Side-chain swaps in a minibinder against a DUF1320 protein

The target was a DUF1320 domain-containing protein from Planctomycetota, possibly represented here by a single domain. Its binding site was a largely helical face bordered by loops.

Target sequence: MAYVSNTDIESLLGETATIELTDDTGAGAVNAEVVTAARIGAEGEANSYFATRYRVPIDTTDEPDVAAVIRSFTLDLAIYRLHSRKPPIPEDIVRRRQEAITWLTNVASGRVRLPSVLALNDDDSSRPPGNPAGPARVMTRDSLEDI

The starting design was a minibinder of 94 residues: RELVFHEVYELEGDQYDALDDILAELDVPEADRRRIVDRVRRFSEDFEGPGMLNVRRDADGNTFTFVMVEDDGEANVLLIIRHPDGELETRSAQ

Backbone model:
């Protein structure tokens, strides 16, 4: 499940700003591929922090406040990625991105716990919870190069 | 609280060869770098698009979290933990 949509990004920025940040050729229209790339990058970045402690994407079905926080920070990452295409990046966009990274770092470290979301294991090897289609796991030490 | 360092990279296409350079800058030994690069590349072959690599360093070792997100928000995760004794532990999930 995606945390944000392309529409969420475009609505937050507004059409004029979205065109300015994505339309490198002067076509006068939003470049949807560029918006999609920013969204996928932002979600991947957020999930790369979550995945050390949680199944991803985060299931917030019964936690609308958690869903809203994840969406807000993911939007901040996506907006930063779009603005980074046209430097200088506005100071408030840089600040919001840093706040998002700080929060994500705290989630990954366990300093912030997502309510009602089952964490994997705080005192052992970190791994995402098993998904039904996950690859088989073999108990070997790859670093051994077989001893 | 231990110091925790995170650095995030975007990888796509032939940039998986650049992963070796990233790991070398993090002082990962060559044998481990080869195994990590091969594992990430094989994982990426089942999916399309770029991947986001989060490298975490702390007192417990290195954690490499490679995530590929699909257009519908599905996330595909490869987790590699390099323990202080040099042992590599891997997990994957969708």
């Amino acid at each position: 499940m995606a945390y944000v949509s392309n529409t969420d990004i475009e609505s937050l920025l507004g059409e004029t700003a979205t065109i300015e940040l994505t339309d490198d050729t002067g076509a006068g229209a939003v470049n949807a591929e560029v918006v999609t790339a920013a969204r996928i990058g932002a979600e991947g970045e957020a999930n790369s922090y979550f995945a050390t402690r949680y199944r991803v994407p985060i299931d917030t079905t019964d936690e609308p406040d958690v869903a809203a926080v994840i969406r807000s920070f993911t939007l901040d990452l996506a907006i930063y990625r779009l603005h980074s295409r046209k430097p200088p990046i506005p100071e408030d966009i840089v600040r919001r991105r840093q706040e998002a990274i700080t929060w994500l770092t705290n989630v990954a470290s366990g300093r912030v716990r997502l309510p009602s979301v089952l964490a994997l294991n705080d005192d052992d090897s970190s791994r995402p919870p098993g998904n039904p289609a996950g690859p088989a796991r073999v108990m070997t030490r790859d670093s051994l190069e077989d001893i | 609280r231990e110091l925790v360092f995170h650095e995030v990279y975007e990888l796509e296409g032939d940039q998986y060869d650049a992963l070796d350079d990233i790991l070398a800058e993090l002082d990962v030994p060559e044998a481990d770098r080869r195994r990590i690069v091969d594992r990430v590349r094989r994982f990426s072959e089942d999916f399309e698009g770029p991947g986001m690599l989060n490298v975490r360093r702390d007192a417990d070792g290195n954690t490499f979290t490679f995530v590929m997100v699909e257009d519908d928000g599905e996330a595909n995760v490869l987790l590699i933990i390099r323990h202080p004794d040099g042992e590599l532990e891997t997990r994957s999930a969708q």

The binder's strands lay across the target helix running through Gly44, Ser48 and Tyr49, with the target's Arg39, Arg81 and Ala108 nearby. All structures and effects on binding were computed rather than measured, reflecting a model's judgement of each interface. Every candidate was compared with the parent sequence, the best design up to that point, and every swap was in the binder.

The first candidate changed arginine 35 to lysine, in the second helix, and glutamate 70 to asparagine, in the third strand. Arg35 had no steady contact, and Glu70 only grazed the target's Ile40. Predicted binding worsened greatly. Neither new residue engaged the target, the pose shifted, and the binder's Arg56 lost its hydrogen bond to the backbone of the target's Ala108. These contacts did not reveal which swap was responsible.

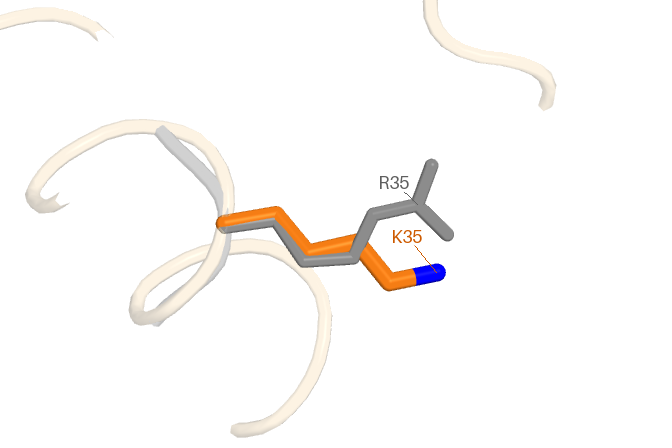
Arginine 35 to lysine, with the old side chain gray and the new one orange; target residues, blue in other close-ups, are too distant to appear. Throughout, dashed lines are the polar contacts of just the one model drawn; the text counts only contacts that most of the models share.

Next came threonine 65 to glutamine and leucine 88 to arginine. Thr65 rested on the target's Ser48 from the third strand, while Leu88, in the fifth, made no lasting contact. Versus the parent sequence, this candidate was predicted to bind far worse, and the model could not place it reliably. Glutamine may have been too long for the space, or arginine may have disturbed the fold.

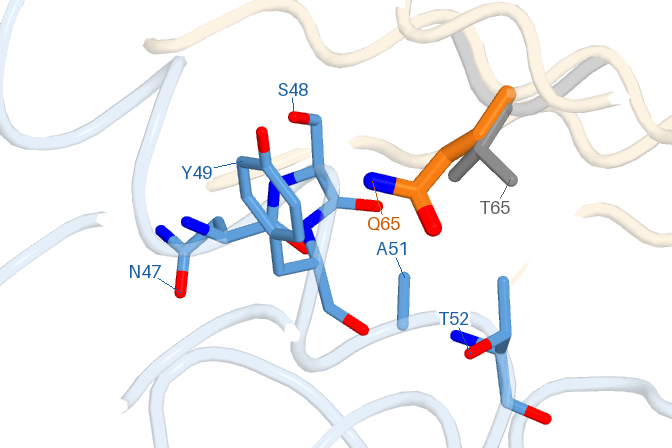
Threonine 65 to glutamine, beside the target's Asn47, Ser48, Tyr49, Ala51 and Thr52.

The following candidate changed histidine 6 to methionine and arginine 39 to glutamate. His6, in the first strand, lay against the target's Tyr49, whereas the binder's Arg39 sat in the second helix without a steady partner. The predicted advantage went to the candidate, which became the parent sequence. Met6 touched Tyr49 and also reached the target's Thr105 and Ala108, while Glu39 remained free. As the pose shifted, the binder's Val69 met the target's Gly44, and the binder's Asn54 lost a hydrogen bond to the target's Ser48. A flexible, nonpolar side chain plausibly suited this patch, although the swaps were not tested separately.

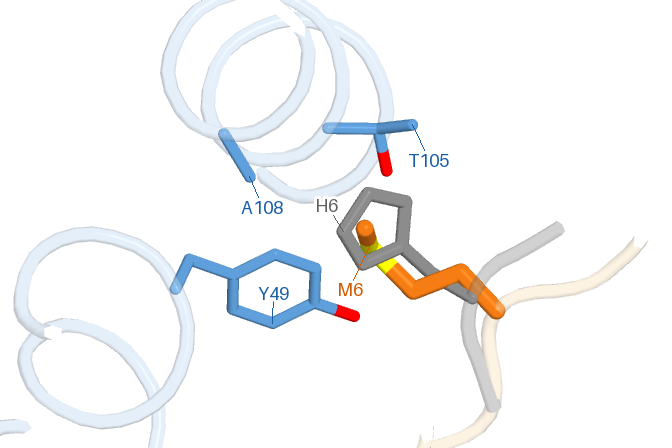
Histidine 6 to methionine, with the target's Tyr49, Thr105 and Ala108.

Arginine 1 to lysine and aspartate 60 to proline altered loop residues with no regular target contact. Computed binding held about level, and the parent sequence stayed. Neither replacement found a partner, though a shift brought the binder's Val4 against the target's Ser109.

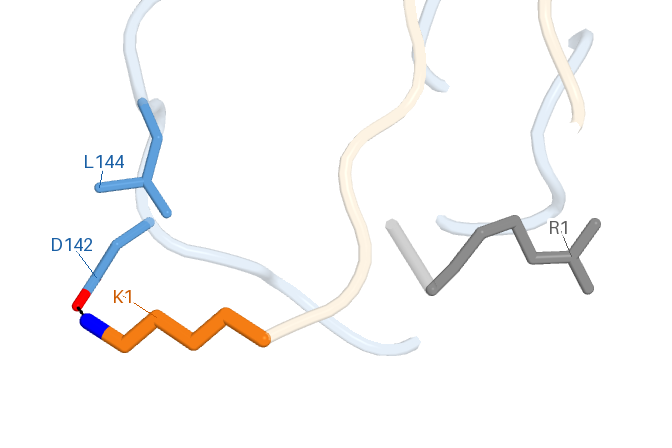
Arginine 1 to lysine, near the target's Asp142 and Leu144.

Valine 8 to lysine replaced a first-strand residue that leaned on the target's Tyr49. Against the parent sequence, the candidate was expected to bind much worse, and no dependable pose emerged. Lysine probably forced a charge into a nonpolar contact, not far from the target's positive Arg81.

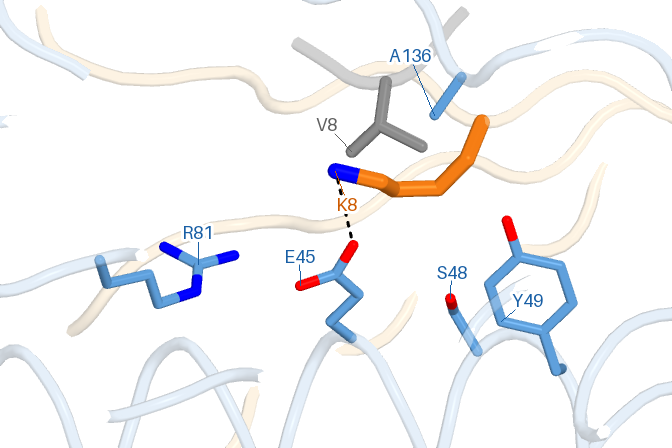
Valine 8 to lysine, among the target's Glu45, Ser48, Tyr49, Arg81 and Ala136.

Methionine 52 to phenylalanine altered the second strand where it covered the target's Gly44 and Glu45. The modelled comparison favored the candidate, and Phe52 was carried forward. The ring kept those contacts and extended to the target's Gly41, while the pose adjusted to set the binder's Asn54 against the target's Thr52. Glycines leave a helix backbone exposed, and a flat ring likely covered that surface more fully.

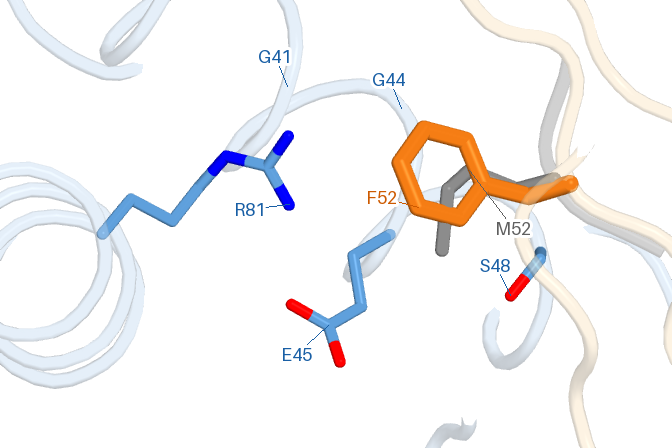
Methionine 52 to phenylalanine, with the target's Gly41, Gly44, Glu45, Ser48 and Arg81.

Methionine 6 to aspartate revisited the residue then touching the target's Tyr49 and Ala108. Predicted binding fell sharply. In a shifted pose, Asp6 lost Tyr49 and merely brushed the target's Thr105 and Ala108. Both histidine and methionine had reached the tyrosine, so aspartate was presumably too short and too costly to shield from water.

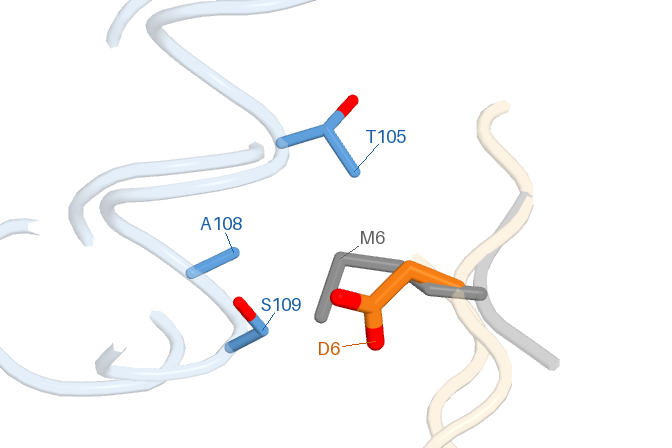
Methionine 6 to aspartate, near the target's Thr105, Ala108 and Ser109.

Glutamate 10 to arginine reversed the charge of a first-strand residue that formed a salt bridge with the target's Arg81. Relative to the parent sequence, the candidate was predicted to bind far worse. Arg10 now sat close to Arg81, the pose moved, and the binder's Asn54 left the target's Thr52. Repulsion in place of attraction was the likely cause.

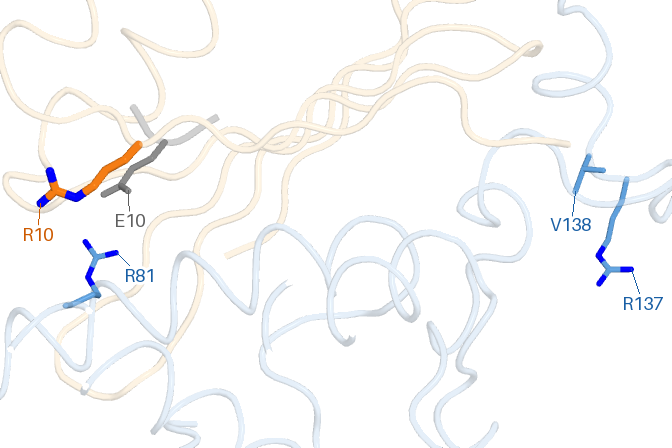
Glutamate 10 to arginine, with the target's Arg81, Arg137 and Val138.

Another candidate paired aspartate 21 to alanine with phenylalanine 52 to methionine. Asp21, in the first helix, had no steady contact, while Phe52 spanned the target's Gly41, Gly44 and Glu45. The predicted advantage lay with the parent sequence. Ala21 gained no partner, Met52 fell short of Gly41, and the binder's Asn54 again slipped off the target's Thr52. This mirrored the earlier single swap at position 52, suggesting that losing the ring accounted for the decline.

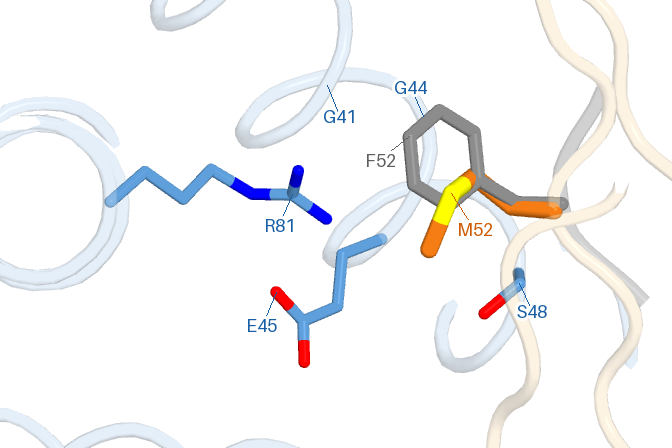
Phenylalanine 52 to methionine, beside the target's Gly41, Gly44, Glu45, Ser48 and Arg81.

Glutamate 25 to arginine reversed a first-helix charge that had no consistent target partner. Modelled binding was essentially unchanged, and the swap was not kept. The pose shifted, but Arg25 also stayed unengaged, which probably explained why charge mattered so little here.

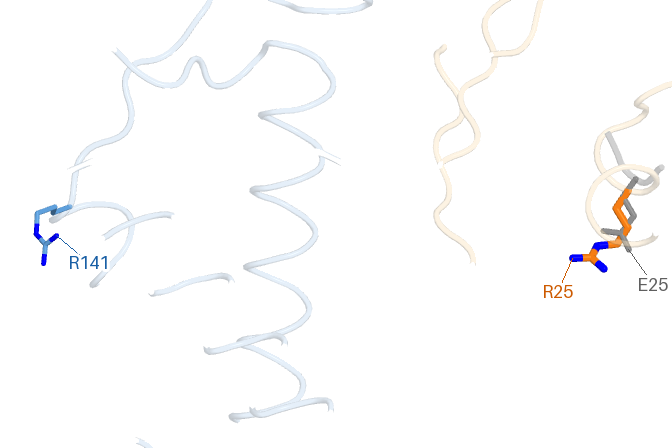
Glutamate 25 to arginine, near the target's Arg141.

Tyrosine 9 to proline and leucine 11 to asparagine changed first-strand residues, neither in steady contact with the target. Versus the parent sequence, this candidate was computed to bind much worse. The new residues made no lasting contacts, but their neighbors moved: the binder's Met6 and Val8 left the target's Tyr49, and Met6 also left Ala108. Instead, the binder's Leu3 met the target's Tyr49 and Thr105, and its Phe5 met the target's Glu45. Proline lacks the backbone hydrogen needed for strand pairing and may have displaced the strand, though losing the leucine could also have contributed.

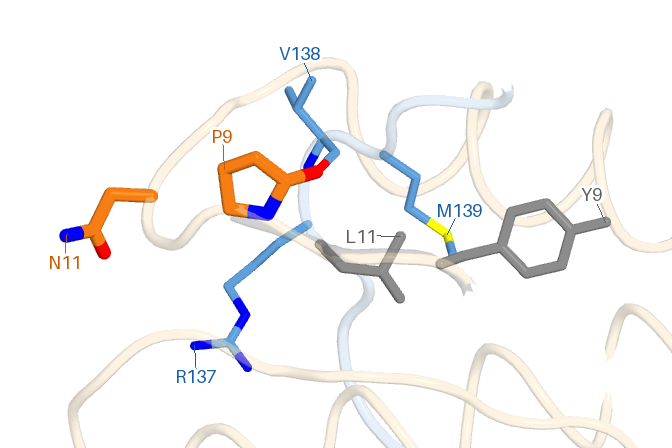
Tyrosine 9 to proline and leucine 11 to asparagine, with the target's Arg137, Val138 and Met139.

Leucine 11 to tyrosine was then combined with proline 50 to alanine. Leu11 lacked a steady contact, and Pro50, in a loop, lightly touched the target's Gly41. The prediction favored the parent sequence by a wide margin, with no trustworthy pose for the candidate. Both candidates lacking Leu11 had fared poorly, hinting at a structural role, but each carried another swap.

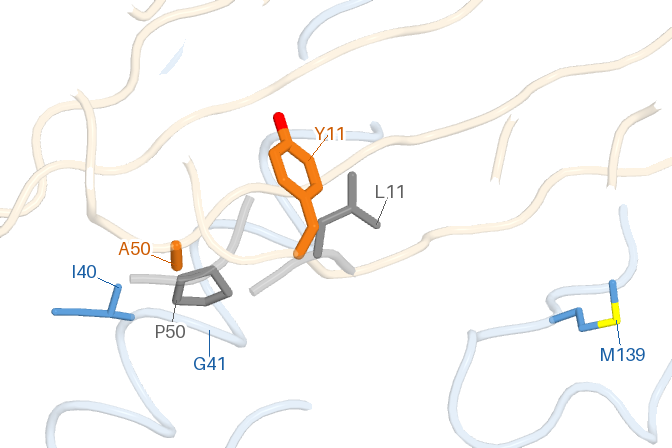
Proline 50 to alanine and leucine 11 to tyrosine, with the target's Ile40, Gly41 and Met139.

Valine 69 to glutamine came with serine 92 to threonine. Val69, in the third strand, lay on the target's Glu43, Gly44 and Asn47, while Ser92, in the fifth, had no regular partner. Predicted binding improved, and both swaps entered the parent sequence. Gln69 retained Glu43 and Gly44, reached the target's Ile40 and hydrogen-bonded to Asn47. Thr92 skimmed the target's Asn131 and Ala133, and the shift in pose took the binder's Ala75 off the target's Val56. Glutamine's reach and amide tip offered the likelier explanation, although its effect was not isolated.

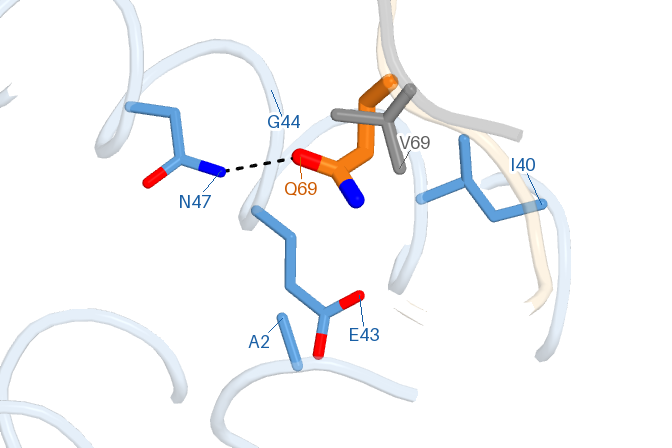
Valine 69 to glutamine, among the target's Ala2, Ile40, Glu43, Gly44 and Asn47.

Histidine 83 to tyrosine changed a fourth-strand residue with no steady target contact. The candidate was expected to bind about as well as the parent sequence, which was retained. In a shifted pose, Tyr83 hydrogen-bonded to the target's Arg127, but such a peripheral bond may have offered little over bonding to water.

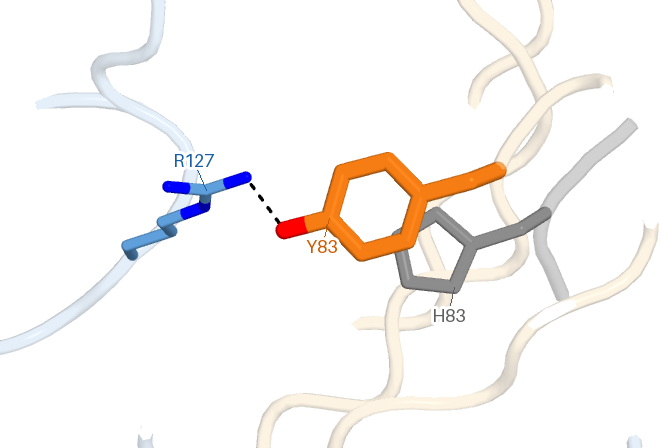
Histidine 83 to tyrosine, with the target's Arg127.

Histidine 83 to tyrosine returned alongside arginine 35 to alanine, both at positions without lasting contacts. The computed comparison was roughly a tie, and neither swap was kept. With the pose shifted, Tyr83 rested on the target's Arg127, Ala35 on its Leu144, and the binder's Arg91 on its Ala136. The binder's Arg56 lost its bond to the target's Ala108, so losing that bond need not have explained the first candidate's decline. Arginine at position 35 likewise appeared dispensable.

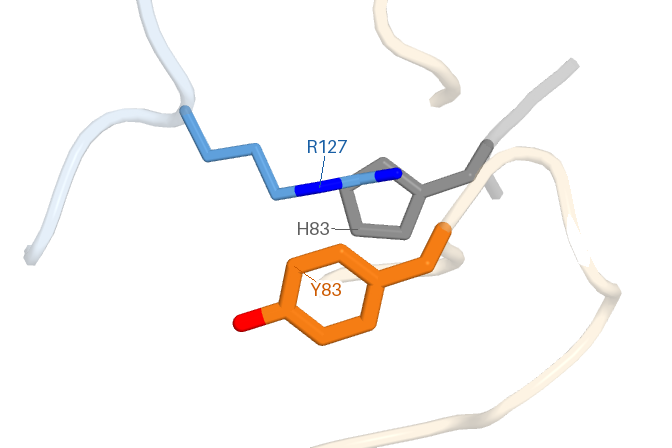
Histidine 83 to tyrosine in the paired candidate, beside the target's Arg127.

Aspartate 71 to valine was paired with threonine 92 to leucine. From its loop, Asp71 formed a salt bridge with the target's Arg39, a backbone hydrogen bond with its Met1 and a contact with its Ile40. Thr92 just reached the target's Asn131 and Ala133. Predicted binding dropped steeply. The binder adopted a different pose in which neither new residue held the target. Losing the aspartate's anchoring interactions was the probable cause, though Leu92 could not be excluded.

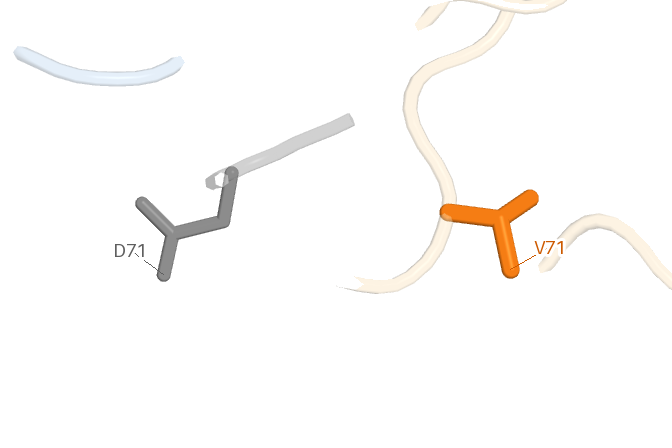
Aspartate 71 to valine, with no target residue near enough to be drawn.

The best design overall therefore carried histidine 6 to methionine, arginine 39 to glutamate, methionine 52 to phenylalanine, valine 69 to glutamine and serine 92 to threonine. Its interface was modelled with confidence, and it was predicted to bind far better than the starting design.

Final sequence: RELVFMEVYELEGDQYDALDDILAELDVPEADRRRIVDEVRRFSEDFEGPGFLNVRRDADGNTFTFVMQEDDGEANVLLIIRHPDGELETRTAQ

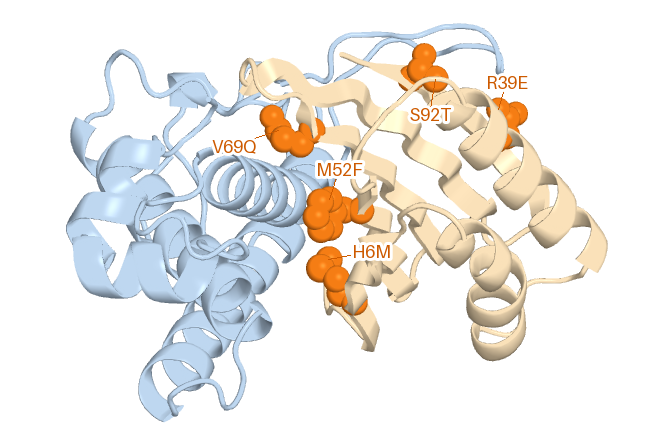
The final complex, with the target pale blue, the binder pale orange and the side chains that differ from the start as orange spheres.

Taken together, the predictions favored a binder that covered the target's central helix closely and met its flanking arginines with acids. They preferred nonpolar side chains at binder positions 6 and 8 against the target's Tyr49, and an aromatic ring at 52 over its Gly41, Gly44 and Glu45. The binder's Glu10 paired with the target's Arg81 and, on less direct evidence, Asp71 suited the target's Arg39 and Gln69 its Asn47. The binder's Asn54, Thr65, Val67 and Val77 filled in along the target's Asn47 to Thr52, making compact side chains the cautious choice there. The predictions argued against charges beside Tyr49, a positive residue facing Arg81 and, more tentatively, proline in the first strand or replacement of the binder's Leu11. Added contacts at the periphery brought no clear predicted benefit.